The binder covers a strand-rich face of the GAIN-B domain of human adhesion G-protein coupled receptor G6, together with neighbouring loops. It is a three-helix minibinder of 63 residues. All structures and changes in binding described here are predictions, not measurements.

Target sequence: SHVNITTRNLALSVSSLLPGTNAISNFSIGLPSNNESYFQMDFESGQVDPLASVILPPNLLENLSPEDSVLVRRAQFTFFNKTGLFQDVGPQRKTLVSYVMACSIGNITIQNLKDPVQIKIKHTRTQEVHHPICAFWDLNKNKSFGGWNTSGCVAHRDSDASETVCLCNHFTHFGVLMDLPRSA

Starting binder: SDEEERKEIKRNIKKAAKKFGFTKEQEKAMFNFIMGVDEITDNPKLTADQKAKKRKKLFKAFE

Computed backbone of the complex, before any changes:
């Protein structure tokens, strides 16, 4: 079961996880088929051309401690349609070129995953994105002002001009960056 | 309207709280997070420092 909350700038879904199994394998968000909501969320891989999707690794719950396994009763997925919240104030010269997608499970930190989470995110620019860089928003970077960090994420070869497939070993807020080209 | 949108958001947060066992603190944090995303994202009157402080507070309260 699921509870979805949407605004013009954000979609948030809370969904049940079954104890001892990965009951949710997919999450996707796309444009709605009607005008009753800002976004359409799906958990069964039914959407054509979503704005973002997440495929959870099959052994996600098997690697949790016994203490954490009791806490994992829900997953939360958050899609950010507007990305102004994620303005990196650090010295990096990479540009965010995608929506931002986040996932979390209960009140636990998911990191060092043996099998990565797969996050597919559409780009927000019309020009082709060259050499996409998958990254997460690191809340502790830049003296806790936050910033993009590429650790634990790689871009998959199945990326194309309109979207990037990111493989990450942790659950955070994910986005796609592009390096500014250097002048000759 | 903004008033109608806020009421719908609160209704859905209460539905999630009942279904998933949120505390009143967690309900308030979720509402403030959703409202705060818009206030930070689109507000030209906030400086970069003000946005960064508000962002930190939003994420810390939501986690």
């Amino acid at each position: 079961s699921h509870v979805n909350i949407t605004t013009r700038n954000l979609a948030l879904s809370v969904s049940s996880l079954l104890p001892g199994t990965n009951a949710i394998s997919n999450f996707s968000i796309g444009l709605p088929s009607n005008n009753e909501s800002y976004f359409q969320m799906d958990f069964e891989s039914g959407q054509v051309d979503p704005l973002a999707s997440v495929i959870l690794p099959p052994n996600l719950l098997e690697n949790l401690s016994p203490e954490d396994s009791v806490l994992v009763r829900r997953a939360q997925f958050t899609f950010f349609n507007k990305t102004g919240l994620f303005q990196d104030v650090g010295p990096q010269r990479k540009t965010l070129v995608s929506y931002v997608m986040a996932c979390s499970i209960g009140n636990i930190t998911i990191q060092n995953l043996k099998d990565p989470v797969q996050i597919k995110i559409k780009h927000t620019r019309t020009q082709e994105v060259h050499h996409p860089i998958c990254a997460f928003w690191d809340l502790n970077k830049n003296k806790s002002f936050g910033g993009w960090n590429t650790s634990g994420c790689v871009a998959h070869r199945d990326s194309d001009a309109s979207e990037t497939v990111c493989l990450c070993n942790h659950f955070t807020h994910f986005g796609v960056l592009m390096d500014l080209p250097r002048s000759a | 309207s903004d008033e109608e949108e806020r009421k719908e958001i609160k209704r859905n947060i209460k539905k999630a709280a009942k279904k998933f066992g949120f505390t009143k603190e967690q309900e308030k944090a979720m509402f403030n997070f959703i409202m705060g995303v818009d206030e930070i994202t689109d507000n030209p009157k906030l400086t970069a420092d003000q946005k960064a402080k508000k962002r930190k507070k939003l994420f810390k309260a939501f986690e």

Each design is built on and compared with the incumbent, the best variant so far. Substituted residues belong to the binder, and their contact partners to the target.

The first design combines Asp42→Tyr and Arg55→Phe. Asp42 forms a salt bridge with target Lys82, while Arg55 hydrogen-bonds to the backbone of target Leu85 and Phe145 and lies against Leu85 and Trp137. In this mutant, predicted target binding is diminished, and the starting binder stays. Tyr42 only grazes target Lys82, and Phe55 rests on target Leu85 and Phe86. The lost polar bonds probably matter, although either substitution could be responsible.

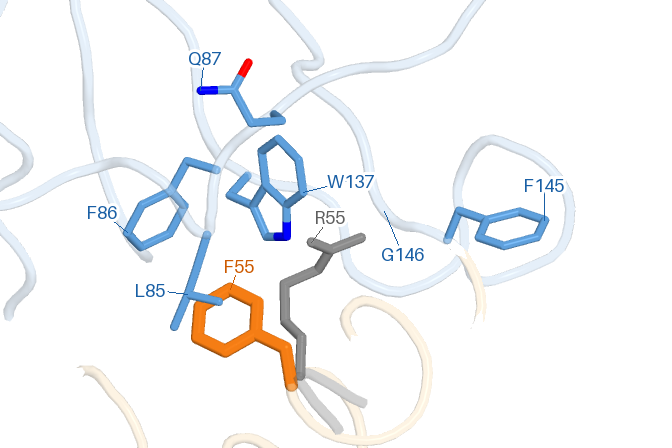
Arg55→Phe near target Leu85, Phe86, Trp137 and Phe145, with the old side chain gray, the new one orange and target residues blue. The close-ups each come from a single predicted structure, whose polar contacts are dashed; some don't hold up in repeat predictions, and the text doesn't count them.

Asn12→Phe and Ala52→Phe replace residues touching target Ile5 and Phe145, respectively. With both, the binder is predicted to grip the target about the same, and neither is kept. Phe12 spreads over target Val3, Asn4, Ile5 and Leu12, and Phe52 adds target Gln87 and Val89. The contacts do not explain why this wider coverage brings no gain.

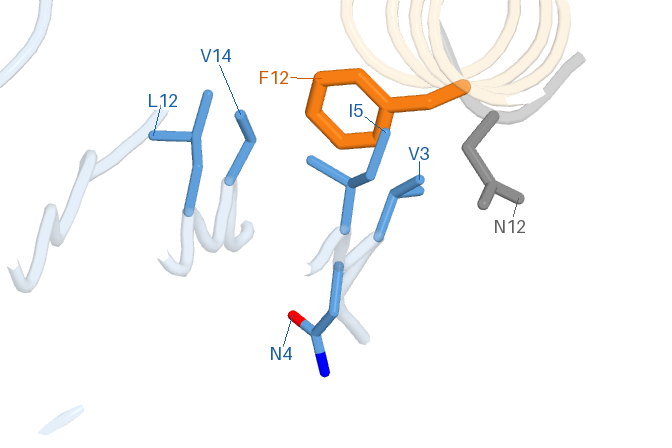
Asn12→Phe beside target Val3, Asn4, Ile5 and Leu12.

Ala52→Leu and Lys53→Glu alter helix 3, where Ala52 meets target Phe145 and Lys53 has no lasting partner. Upon these substitutions, the complex is predicted to form slightly more readily, and this design becomes the incumbent. Leu52 spans target Val89 and Phe145, and Glu53 also leans on that ring. Better burial of this hydrophobic patch may help, but the two contributions cannot be separated.

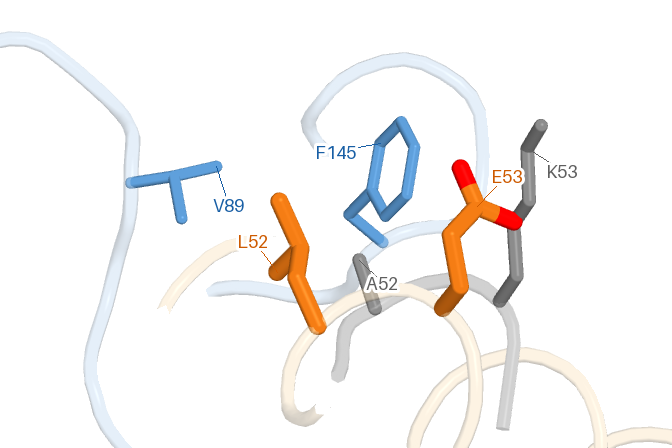
Ala52→Leu and Lys53→Glu with target Val89 and Phe145.

Lys19→Ile changes a helix 1 residue that brushes target Ser1, His2 and Val3. Computed binding is preserved in the mutant, and the incumbent stands. Ile19 only skims target Ser1 and Val3, so it probably buries too little surface to benefit.

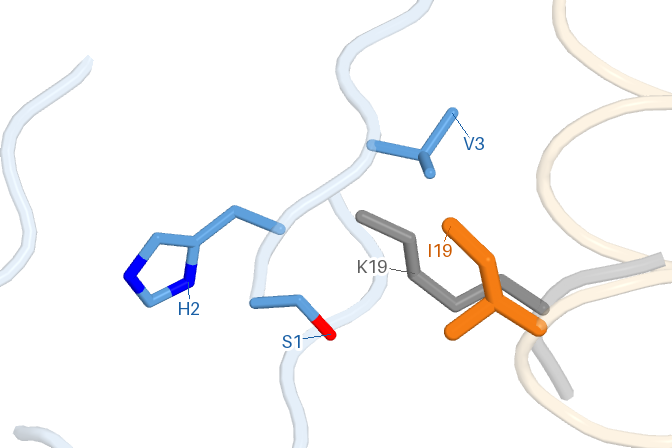
Lys19→Ile near target Ser1, His2 and Val3.

Phe20→Met comes with Lys56→Gln. In helix 1, Phe20 lies among target His2, Val3, Val14, Ser15, Ser16 and Arg74; in helix 3, Lys56 hydrogen-bonds to the target Lys143 backbone and touches Ser144 and Phe145. With this pair, the modelled binder probably grips worse, and the design is set aside. Met20 keeps most of the ring's partners, with a backbone hydrogen bond replacing the packing against target Arg74, while Gln56 loses the bond to target Lys143. Either the more flexible methionine or that missing bond could carry a cost.

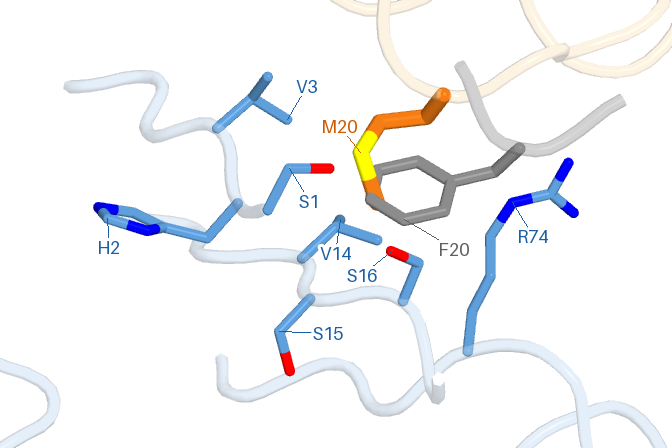
Phe20→Met among target His2, Val3, Val14, Ser16 and Arg74.

Thr41→Leu replaces a helix 2 residue resting against target Asn9 and Lys82. The complex is expected to form more readily upon this substitution, which is carried forward. Leu41 contacts target Asn9 and Gly84. The larger nonpolar side chain plausibly fits better between these loops, outweighing the loss of a hydrogen bond from binder Asp38 to target Thr7.

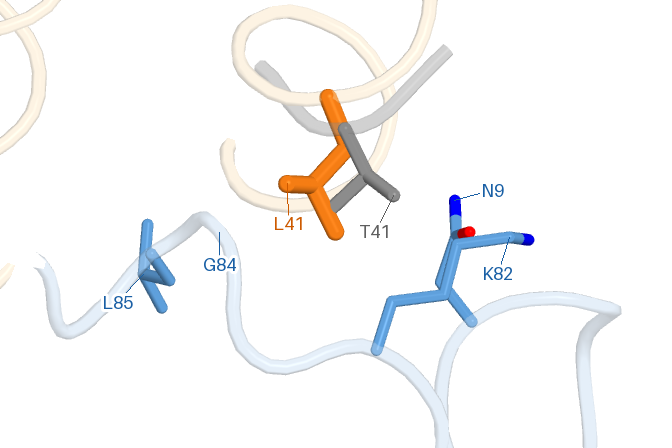
Thr41→Leu with target Asn9, Lys82, Gly84 and Leu85.

Asn12→Leu is paired with Gln26→Glu. Asn12 touches target Ile5, and Gln26, in helix 2, scarcely reaches target Arg74 and Asn107. The mutant's predicted binding is slightly enhanced, making it the incumbent. Leu12 covers target Val3 and Ile5, while Glu26 forms a salt bridge with target Arg74 and a hydrogen bond to Asn107. Hydrophobic matching, charge pairing or both could account for the gain.

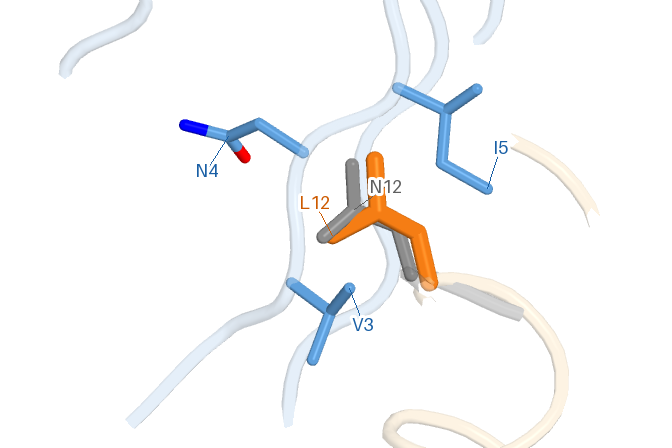
Asn12→Leu beside target Val3, Asn4 and Ile5.

Glu5→Asn and Ile13→Thr both lie in helix 1, where Glu5 pairs with target Arg8 and Ile13 grazes target Ile5. With them, the binder's computed grip is about the same, and the incumbent remains. Asn5 has no stable partner, and Thr13 stays marginal. The salt bridge thus seems to contribute little, perhaps because water competes for it.

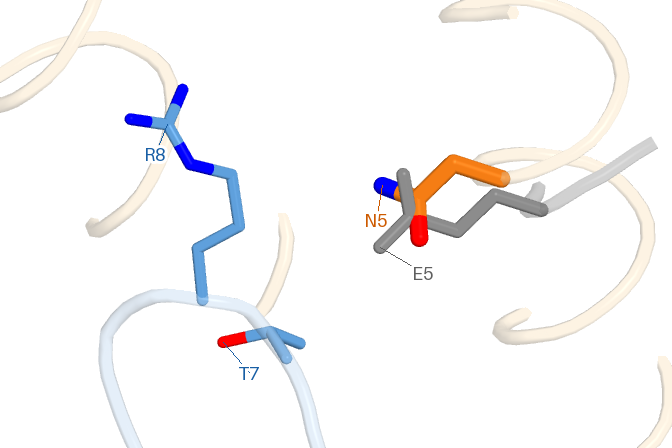
Glu5→Asn near target Thr7 and Arg8.

Phe20→Gln and Leu52→Val replace the ring seated among target Val3, Val14 and Arg74 and the leucine on target Val89 and Phe145. Upon this change, the modelled complex forms less readily, and neither substitution is retained. Val52 keeps the same partners, while Gln20 touches target Val3 and Val14 and hydrogen-bonds to Ser1, Ser16 and Arg74. These bonds apparently cannot replace the ring's broad packing, though the smaller Val52 may contribute.

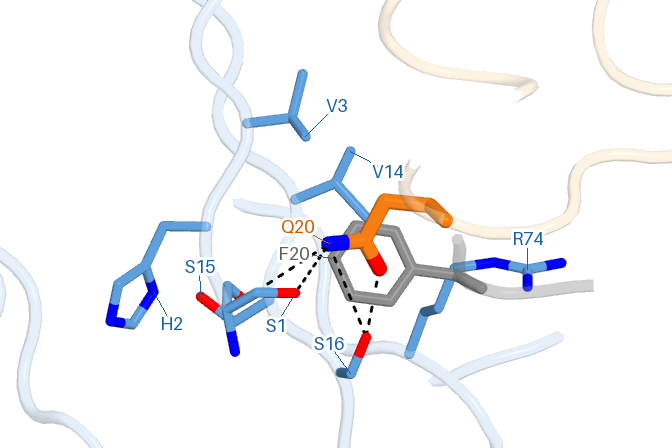
Phe20→Gln among target Ser1, Val3, Val14, Ser16 and Arg74.

Phe22→Met accompanies Glu63→Pro. Phe22, in the loop after helix 1, contacts target Val14 and Arg74; the terminal Glu63 has no consistent partner. Predicted binding is enhanced in this mutant, which becomes the incumbent. Met22 retains only target Arg74, binder Ala16 gains target Val14, and Pro63 brushes target Leu139 and His173. Helix 1 may settle more closely, but the contacts neither explain the gain clearly nor assign it to one substitution.

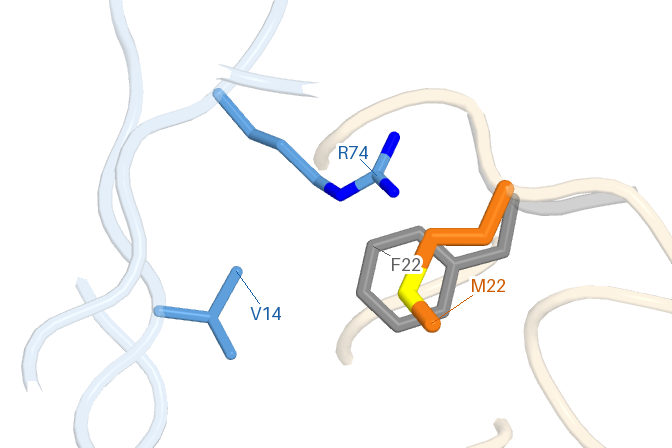
Phe22→Met beside target Val14 and Arg74.

The next design combines Phe20→Ser and Arg55→Leu. Phe20 covers the target strands around Val3 and Val14; Arg55 hydrogen-bonds to the backbone of target Leu85, Gln87 and Phe145 and leans on Trp137. With these substitutions, the binder is predicted to grip worse, so both are dropped. Ser20 touches only target Arg74, and Leu55 meets target Leu85 and Gln87 without hydrogen bonds. Either the reduced packing or the lost bonds could explain the decline.

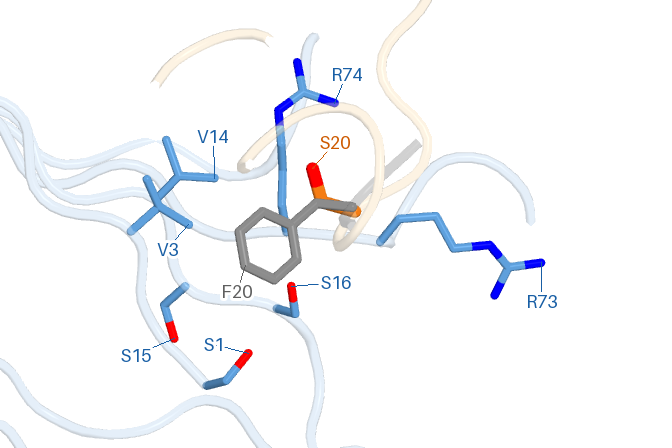
Phe20→Ser with target Val3, Val14, Ser16 and Arg74.

Glu26→Gln and Asp42→Glu alter helix 2, where Glu26 engages target Arg74 and Asn107, and Asp42 now bonds to target Arg8 and Asn9. Upon both, the complex is computed to form about as readily, leaving the incumbent in place. Glu42 reproduces the aspartate's contacts, whereas Gln26 hardly reaches its partners. Either acid seems adequate at position 42, and the salt bridge from position 26 appears dispensable.

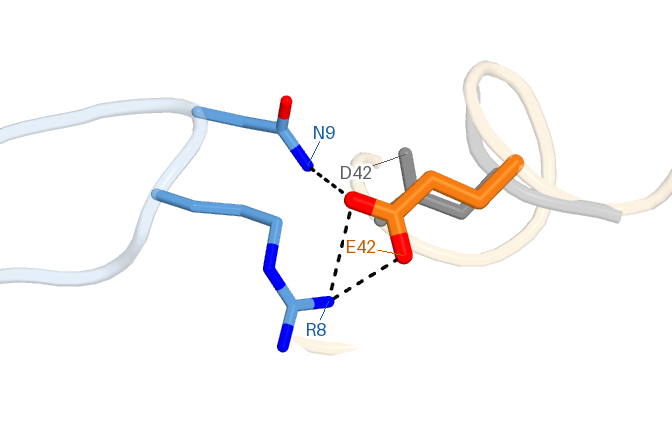
Asp42→Glu near target Arg8 and Asn9.

Ile9→Val is then combined with Glu26→Gln. Ile9, in helix 1, rests on target Ile5, and Glu26 bonds to target Arg74 and Asn107. The mutant's modelled binding is preserved, and the incumbent is unchanged. Val9 still reaches target Ile5, while Gln26 again loses the polar bonds. This hints that binder Leu12 mattered more than Glu26 when they entered together.

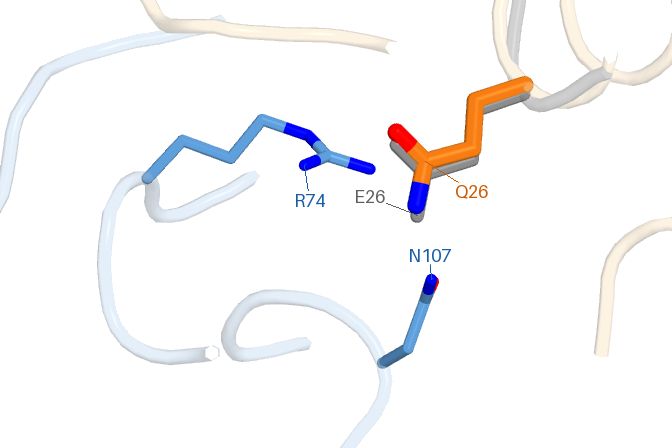
Glu26→Gln beside target Arg74 and Asn107.

Ile9→Val alone shortens the side chain resting on target Ile5. With it, the binder is expected to grip about the same, and Ile9 is retained. Valine keeps the contact, suggesting that isoleucine's extra carbon adds little.

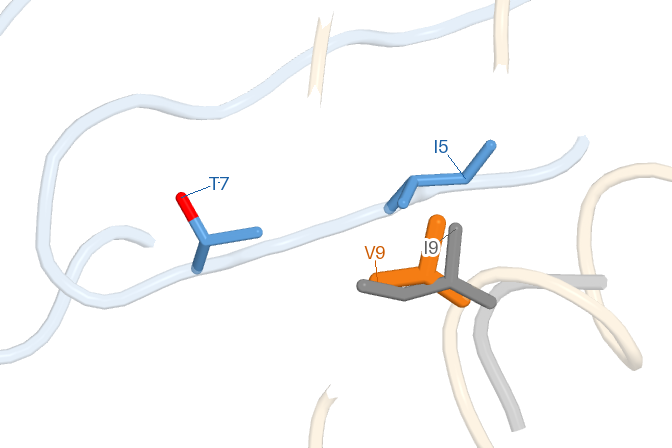
Ile9→Val with target Ile5 and Thr7.

The best design in the series carries Asn12→Leu, Phe22→Met, Gln26→Glu, Thr41→Leu, Ala52→Leu, Lys53→Glu and Glu63→Pro. Its predicted binding is far better than that of the starting binder, and its interface is modelled with confidence.

Final binder: SDEEERKEIKRLIKKAAKKFGMTKEEEKAMFNFIMGVDEILDNPKLTADQKLEKRKKLFKAFP

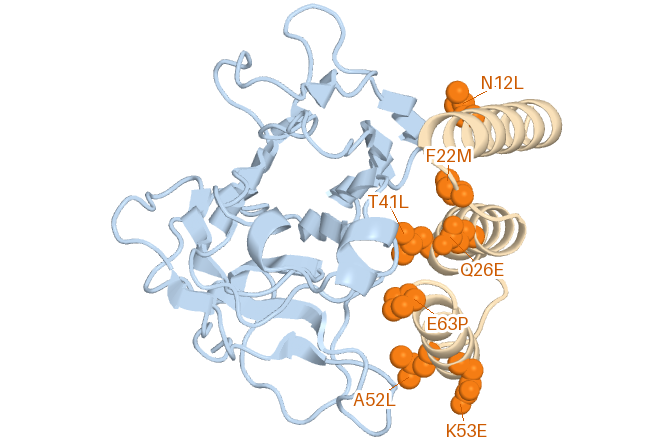
The final complex, with the target pale blue, the binder pale orange and side chains that differ from the start as orange spheres.

Against this target, the predictions favor an aromatic ring at binder position 20, over target Val3 and Val14, and an arginine at 55, donating hydrogen bonds to the target's loop backbone. Every design replacing either fares worse or probably worse, although each includes a second substitution. Leucine at 41 is the one gain isolated by a single substitution. Leucines at 12 and 52, facing hydrophobic target patches, and methionine at 22 with proline at 63 are favored only on the evidence of paired changes. Binder Met30, Phe33, Ile34, Val37, Ile40 and Phe59 supply further nonpolar contacts but are untested.

The predictions are largely indifferent to the salt bridges from binder positions 5 and 26, to isoleucine at 19 and to valine at 9, and they show no benefit from phenylalanines at 12 and 52 together. They argue against small or polar side chains at position 20, and against nonpolar ones at 55 that give up the hydrogen bonds to the target backbone.